Redesigning a minibinder against Zygosaccharomyces proteasome assembly chaperone 3

Target sequence: MQTKTVSHTIETPLEAVQVLATLPANDSNKTPISITVSGSAGLACYHYAIPYRDDVVGSLMVDNANDAKRDITRQLATLIAKKYHRPCYVAYACANTEDQLLIIRQCIEFLKLHI

Starting binder, 74 residues: NEEEEKEEYLKELFLTHLKVLSQLYKNQGISTEQAYKAGIKYIEHIYINFGIPPSLVESLKETLDKFIKALESQ

Folding the sequences together gives this model.
């Protein structure tokens, strides 16, 4: 599986948030997508999602967090796996749970530019 | 054959999972215990959802053990 790594900074009211993504480098439809969203400090939630039939199966792999962080991580992993029909690995190691819609939207827009 | 291709793909996905865990260990400060638990949880997830043979489960567990030892030694 051939991949490329790209990064992006999201400006939020709380702090700048870094997005690090490992993306498909060729046209293979099997290559997974990996995303880490990180701030200056924060415990990671990590969720894995795989497309399966008409749905997505997934599980929380690392749980260090409150319900909001778990939800953001799961939503991102599920959305990306559905949109791109690929396995998706999402880590959310950012303290900002107040601006989740902004962060999710910017992650999706960033992926559109690179996939 | 199809079954061998599926198993090889699931092995590649597991190795990708370990790369993510390595990055979280290095950059986000998860412990080796958290990495181990996430490794086991992933193996259980693919076992339940994709029905891999027990021999593959044991092979993945052996790979996980080596990975954790490597993290501990840096």
């Amino acid at each position: 599986m051939q991949t490329k790594t790209v990064s992006h900074t999201i400006e939020t009211p709380l702090e700048a948030v870094q997005v690090l993504a490992t993306l498909p480098a060729n046209d293979s439809n099997k290559t997974p997508i990996s995303i880490t969203v990180s701030g200056s400090a924060g415990l990671a939630c990590y969720h894995y999602a795989i497309p399966y039939r008409d749905d997505v199966v997934g599980s929380l792999m690392v749980d260090n967090a409150n319900d909001a962080k778990r939800d953001i991580t799961r939503q991102l992993a599920t959305l990306i796996a559905k949109k791109y029909h690929r396995p998706c690995y999402v880590a959310y190691a950012c303290a900002n749970t107040e601006d989740q819609l902004l962060i999710i939207r910017q992650c999706i827009e960033f992926l559109k530019l690179h996939i | 054959n199809e079954e061998e291709e599926k198993e090889e793909y699931l092995k590649e996905l597991f190795l990708t999972h370990l790369k993510v865990l390595s990055q979280l260990y290095k950059n986000q400060g998860i412990s080796t215990e958290q990495a181990y638990k996430a490794g086991i949880k992933y193996i259980e997830h693919i076992y339940i959802n994709f029905g891999i043979p027990p021999s593959l489960v044991e092979s993945l567990k052996e790979t996980l053990d080596k990975f954790i030892k490597a993290l501990e030694s840096q």

The site on proteasome assembly chaperone 3 is a surface of strands and neighbouring loops. The binder's first helix runs from target Met1, Lys30 and Pro32 across Tyr89 and Tyr46 to Ala93. Its second helix covers target Met61, Tyr48, Val57, Ile50 and Tyr52. All structures and binding effects here are computed by a model, not measured. Each design makes substitutions in the parent, the best binder so far.

Design 1 makes Q34A and N49D in the second helix, where Gln34 grazes target Val62 and Asn49 rests on target Val57. It scores above the starting binder, and both substitutions carry forward. Ala34 has no steady contact, while Asp49 keeps Val57 and adds a hydrogen bond from its backbone to target Tyr52. Binder His45 loses target Tyr48, Val57 and Gly58, so the contacts do not clearly explain the predicted gain.

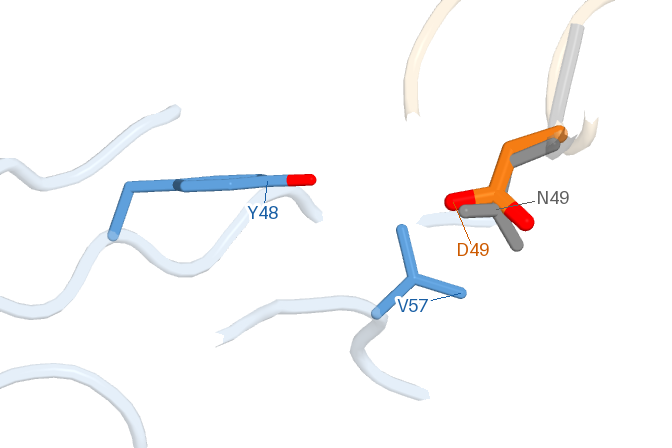
N49D beside target Tyr48 and Val57, with the old side chain gray, the new one orange and target residues blue. The close-ups each come from a single predicted structure, whose polar contacts are dashed; the text counts only contacts that most of the models share.

Design 2 combines L13Y, L21Y, I46K and D49N. In the first helix, Leu13 sits against target Pro32 and Pro87, and Leu21 against target Tyr46. In the second, Ile46 brushes target Ile50 and Asp49 meets target Tyr52 and Val57. The result is a large predicted loss. No reliable bound arrangement emerges, though the larger tyrosines may crowd places that suit leucine.

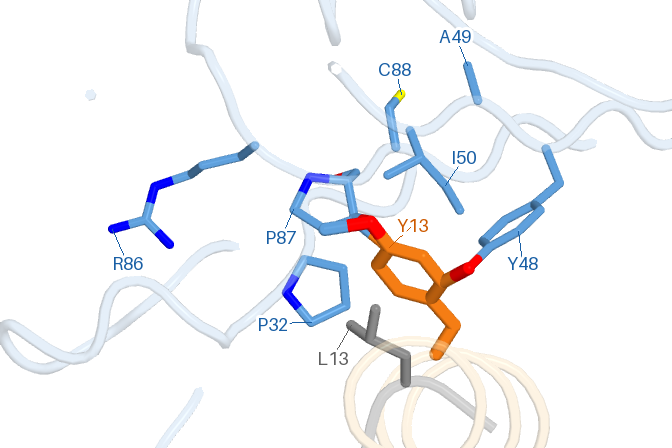
L13Y among target Pro32, Tyr48, Ile50 and Pro87.

Design 3 makes V20I, I30L, S31T and D49H. Val20 touches target Tyr46, loop residue Ile30 touches target Val62, Ser31 has no steady partner, and Asp49 meets target Tyr52 and Val57. The modelled interaction is essentially unchanged, and the parent stays. Ile20 adds target Tyr89, Leu30 adds target Leu43 and His45 regains target Tyr48, but His49 lacks the bond to Tyr52. These changes may offset one another or matter little.

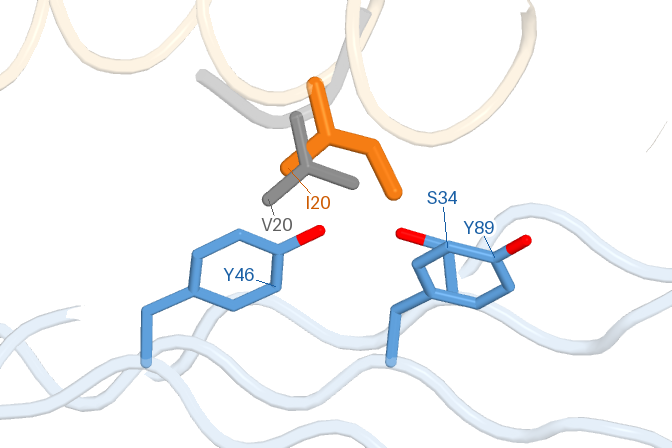
V20I near target Ser34, Tyr46 and Tyr89.

Design 4 tries L13R, V20H and Y42L. Leu13 lies on the target prolines and Val20 on target Tyr46. Tyr42, in the second helix, contacts target Tyr48 and Met61 and hydrogen-bonds to target Tyr89. This design scores far below the parent and cannot be placed with confidence. Putting polar groups against nonpolar surface while removing an aromatic ring is a plausible cause.

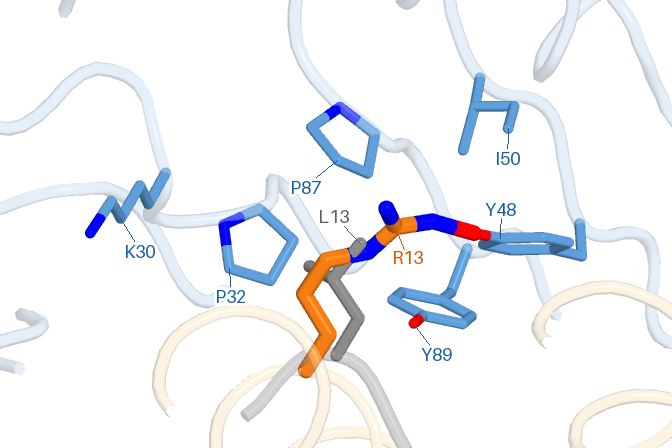
L13R with target Lys30, Pro32, Pro87 and Tyr89.

Design 5 introduces K41W and D49W. Lys41 hydrogen-bonds to the backbone of target Leu60 and leans on Met61, while Asp49 meets target Tyr52 and Val57. The pair is expected to hurt badly. The binder's placement becomes uncertain, perhaps because the bulky rings fit poorly or tryptophan cannot reproduce the lysine's bond.

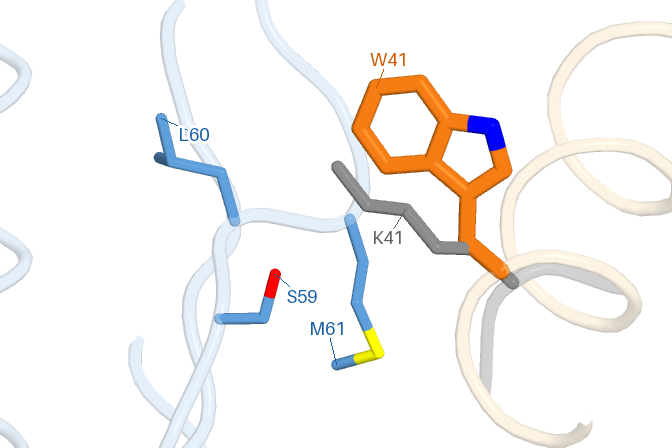
K41W beside target Ser59, Leu60 and Met61.

Design 6 pairs T16G with V20I in the first helix. Thr16 contacts target Pro32 and Tyr89, and Val20 contacts target Tyr46. The modelled interaction gets much weaker. Gly16 only skims Tyr89, although Ile20 now reaches it, and binder Ile30 and Asp49 come off target Val62 and Val57. Since design 3 tolerates V20I, glycine is the likelier cause: it removes a packing side chain and tends to destabilize helices.

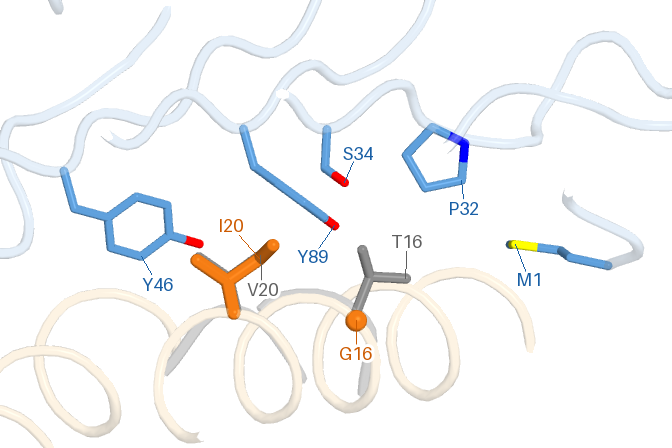
V20I and T16G with target Pro32, Tyr46 and Tyr89.

Design 7 makes T16V, Q28F and E62K. Thr16 lies against target Pro32 and Tyr89, Gln28 touches target Ala93 from the end of the first helix, and Glu62 in the third helix has no steady contact. The outcome is a predicted gain, and this becomes the parent. Val16 keeps the same partners with a methyl in place of the hydroxyl, and Phe28 spreads over target Thr36, Ser38 and Ala93. Lys62 stays unengaged, and binder Leu13 loses its backbone hydrogen bond to target Tyr89. Better nonpolar packing probably helps, though no substitution is tested alone.

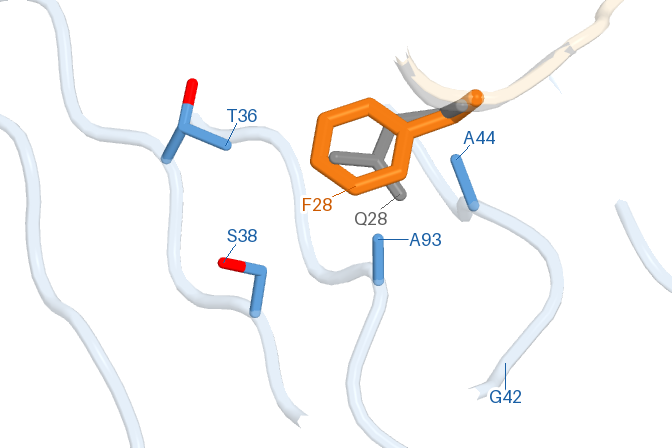
Q28F near target Thr36, Ser38 and Ala93.

Design 8 carries E12D, L24P and D49G. Glu12 touches target Met1, Leu24 target Tyr46, and Asp49 target Val57. It scores far below the parent, with no dependable model of the complex. Proline inside the first helix and glycine in the second may undermine the fold that presents the interface.

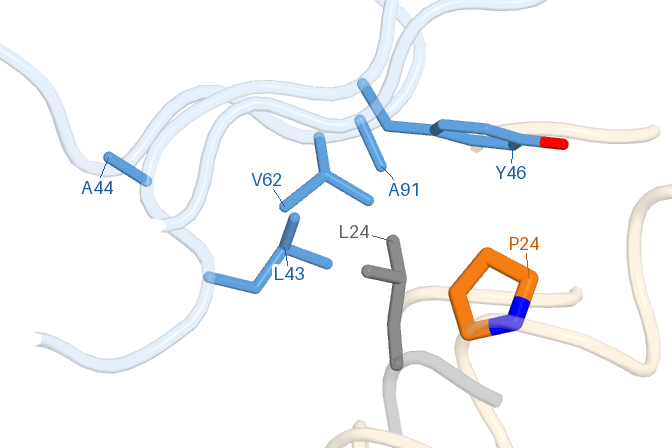
L24P among target Ala44, Tyr46, Val62 and Ala91.

Design 9 makes F28M and A38E. Phe28 covers target Thr36, Ser38 and Ala93, and Ala38 in the second helix sits on target Met61. A large predicted loss follows, and the bound position is unresolved. Glutamate may be too large and charged for the alanine's place, and losing the aromatic ring may add to the cost.

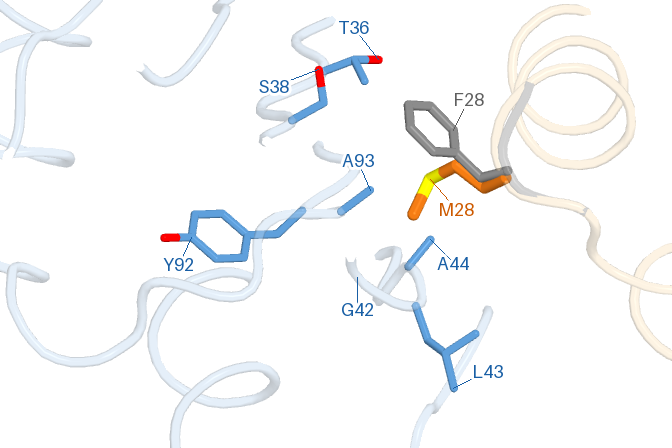
F28M, with the variant laid onto the parent's pose, near target Thr36, Ser38 and Ala93.

Design 10 tries Y9E and Y42F. Tyr9 lies against target Met1 and Lys30 and hydrogen-bonds to the Lys30 backbone, while Tyr42 meets target Tyr48, Met61 and Tyr89. The modelled interaction weakens sharply, leaving no trustworthy contacts to read. Phenylalanine lacks the hydroxyl for bonding to Tyr89 and glutamate lacks a ring for packing, so either could be responsible.

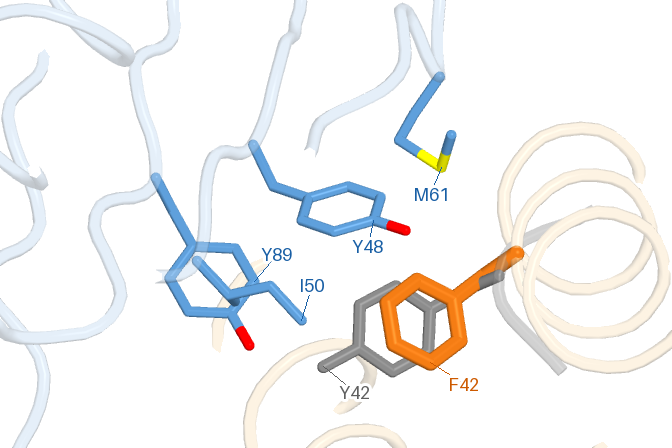
Y42F with target Tyr48, Ile50, Met61 and Tyr89.

Design 11 combines L13W, F28M and Y42M. Leu13 contacts target Pro32 and Pro87, Phe28 the target patch around Thr36, and Tyr42 target Tyr48, Met61 and Tyr89. Together they are expected to hurt greatly. Trp13 adds target Ile50 and hydrogen bonds with target Lys30 and Tyr89, but binder Tyr9 loses its own bond to Lys30. Met28 trades target Thr36 and Ser38 for Ala44, and Met42 gives up Met61 and the bond to Tyr89. The added contacts apparently cannot make up for those of the original rings.

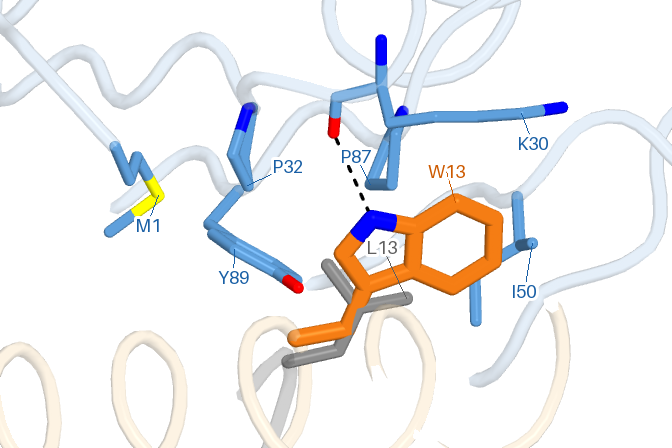
L13W among target Lys30, Pro32, Ile50 and Pro87.

Design 12 makes L24M, K41N and D49H. Leu24 touches target Tyr46, Lys41 target Leu60 and Met61, and Asp49 target Val57. The predicted loss is large. Met24 and His49 keep those partners, and the His49 backbone bonds to target Tyr52, but Asn41 merely brushes target Ser59 and binder Tyr42 loses Met61. Asparagine is probably too short to hold this part of the target strand.

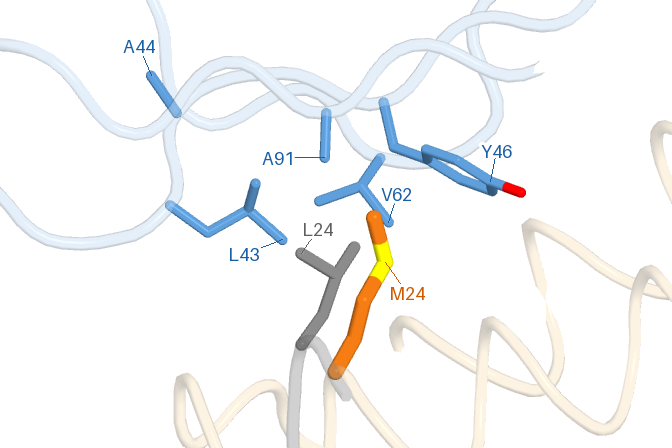
L24M beside target Ala44, Tyr46 and Val62.

Design 13 introduces Y9Q, H17I and D49K. Tyr9 meets target Met1 and Lys30, His17 hydrogen-bonds to target Tyr46 and touches Met61, and Asp49 rests on target Val57. It scores far below the parent. Gln9 shifts to target Asn29 and Pro87, Ile17 exchanges Tyr46 for target Tyr48, and Lys49 keeps Val57. Binder Phe28 also loses target Thr36 and Ala93, suggesting that the first helix sits differently without its original hydrogen bonds.

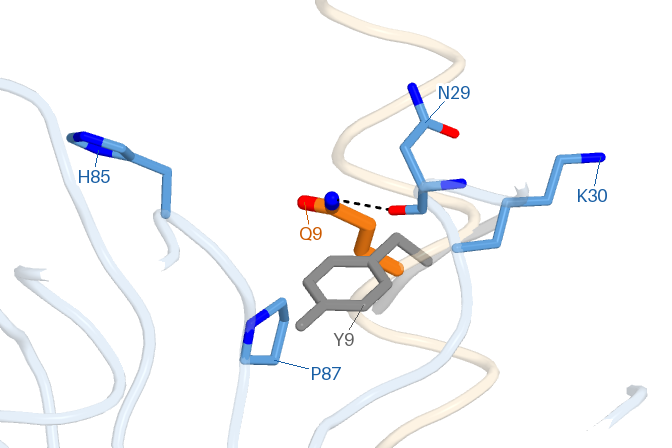
Y9Q, with the parent laid onto the new pose, near target Asn29, Lys30 and Pro87.

Design 14 makes L15H, V20I, Y47S and P54D. Val20 touches target Tyr46, whereas Leu15, Tyr47 and Pro54, one in each helix, have no steady target contact. The modelled interaction gets stronger, and all four are kept. Ile20 spans target Tyr46 and Tyr89, and the others remain off the interface. The extra carbon may improve packing, but V20I also appears in designs 3 and 6 without a predicted gain, so contacts alone do not explain this result.

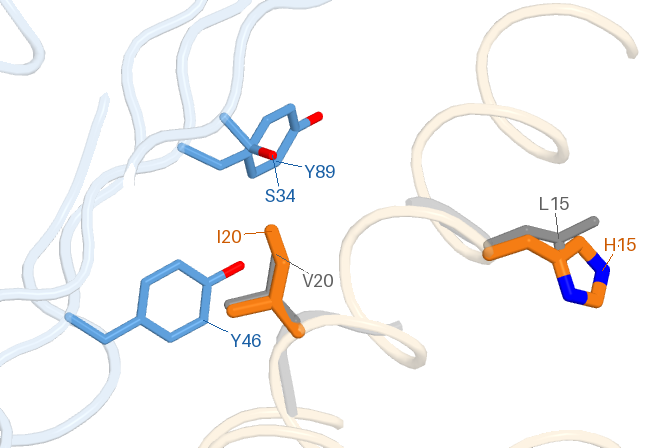
V20I and L15H, shown with target Ser34, Tyr46 and Tyr89.

Design 15 tries L13K and L24K, replacing leucines that rest on the target prolines and target Tyr46, respectively. The pair is expected to hurt severely, and the model settles on no convincing complex. Burying charges against these rings is probably costly.

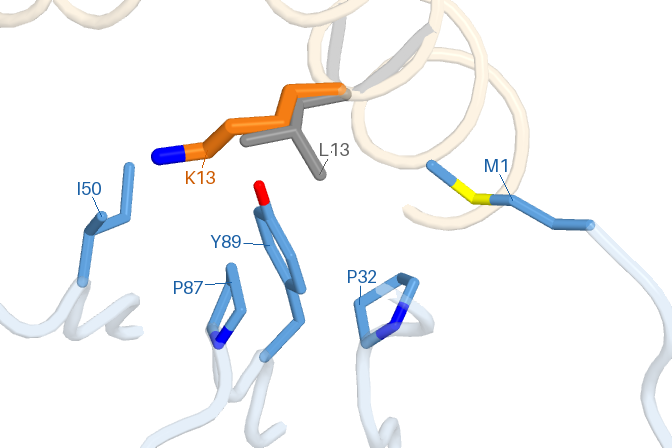
L13K, with the variant laid onto the parent's pose, near target Pro32, Pro87 and Tyr89.

Design 16 combines Y9N, Y42N and F50L. Tyr9 contacts target Met1 and Lys30, Tyr42 target Tyr48, Met61 and Tyr89, and Phe50 target Ile50, Tyr52 and Val57. This brings a large predicted loss and no reliable placement. Removing three aromatic rings likely strips away too much packing surface.

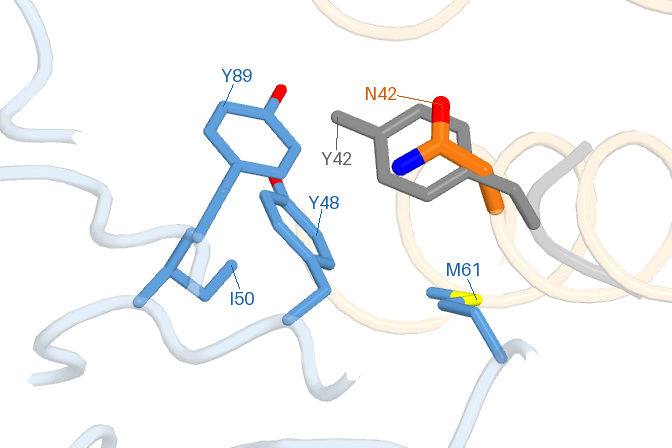
Y42N beside target Tyr48, Met61 and Tyr89.

The best binder overall is design 14, which scores far above the start and carries L15H, T16V, V20I, Q28F, Q34A, Y47S, N49D, P54D and E62K.

Final sequence: NEEEEKEEYLKELFHVHLKILSQLYKNFGISTEAAYKAGIKYIEHISIDFGIPDSLVESLKKTLDKFIKALESQ

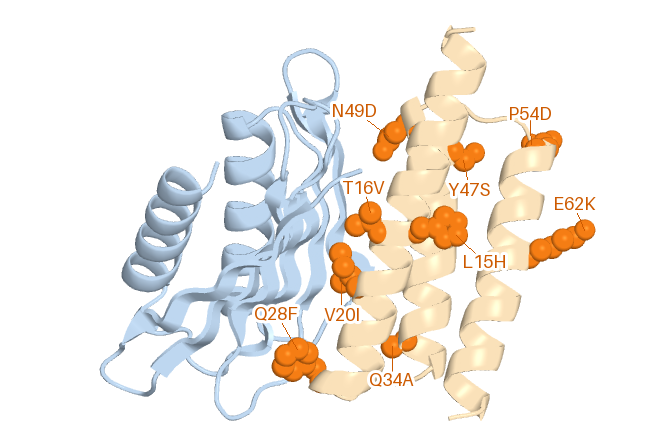
The final complex, with the target pale blue, the binder pale orange and side chains that differ from the start as orange spheres.

The predictions favor a largely nonpolar face on the binder's first helix: Leu13 and Val16 against target Pro32, Ile20, Leu21 and Leu24 around target Tyr46, and an aromatic Phe28 over target Thr36, Ser38 and Ala93. On the second helix, the best design keeps a small Ala38 on target Met61 and an aromatic Phe50 on target Ile50, Tyr52 and Val57. Binder position 49 seems less selective, since several side chains there reach Val57.

They also favor side chains that both pack and hydrogen-bond: Tyr9 to the target Lys30 backbone, His17 to target Tyr46, Lys41 to the target Leu60 backbone, and Tyr42 to target Tyr89. Because substitutions come in groups, each positional preference is an inference. With that limit, the predictions argue against charge or large rings at binder position 13, charge at 24 or 38, glycine or proline within the contacting helices, and replacing Tyr9, Phe28, Lys41 or Tyr42.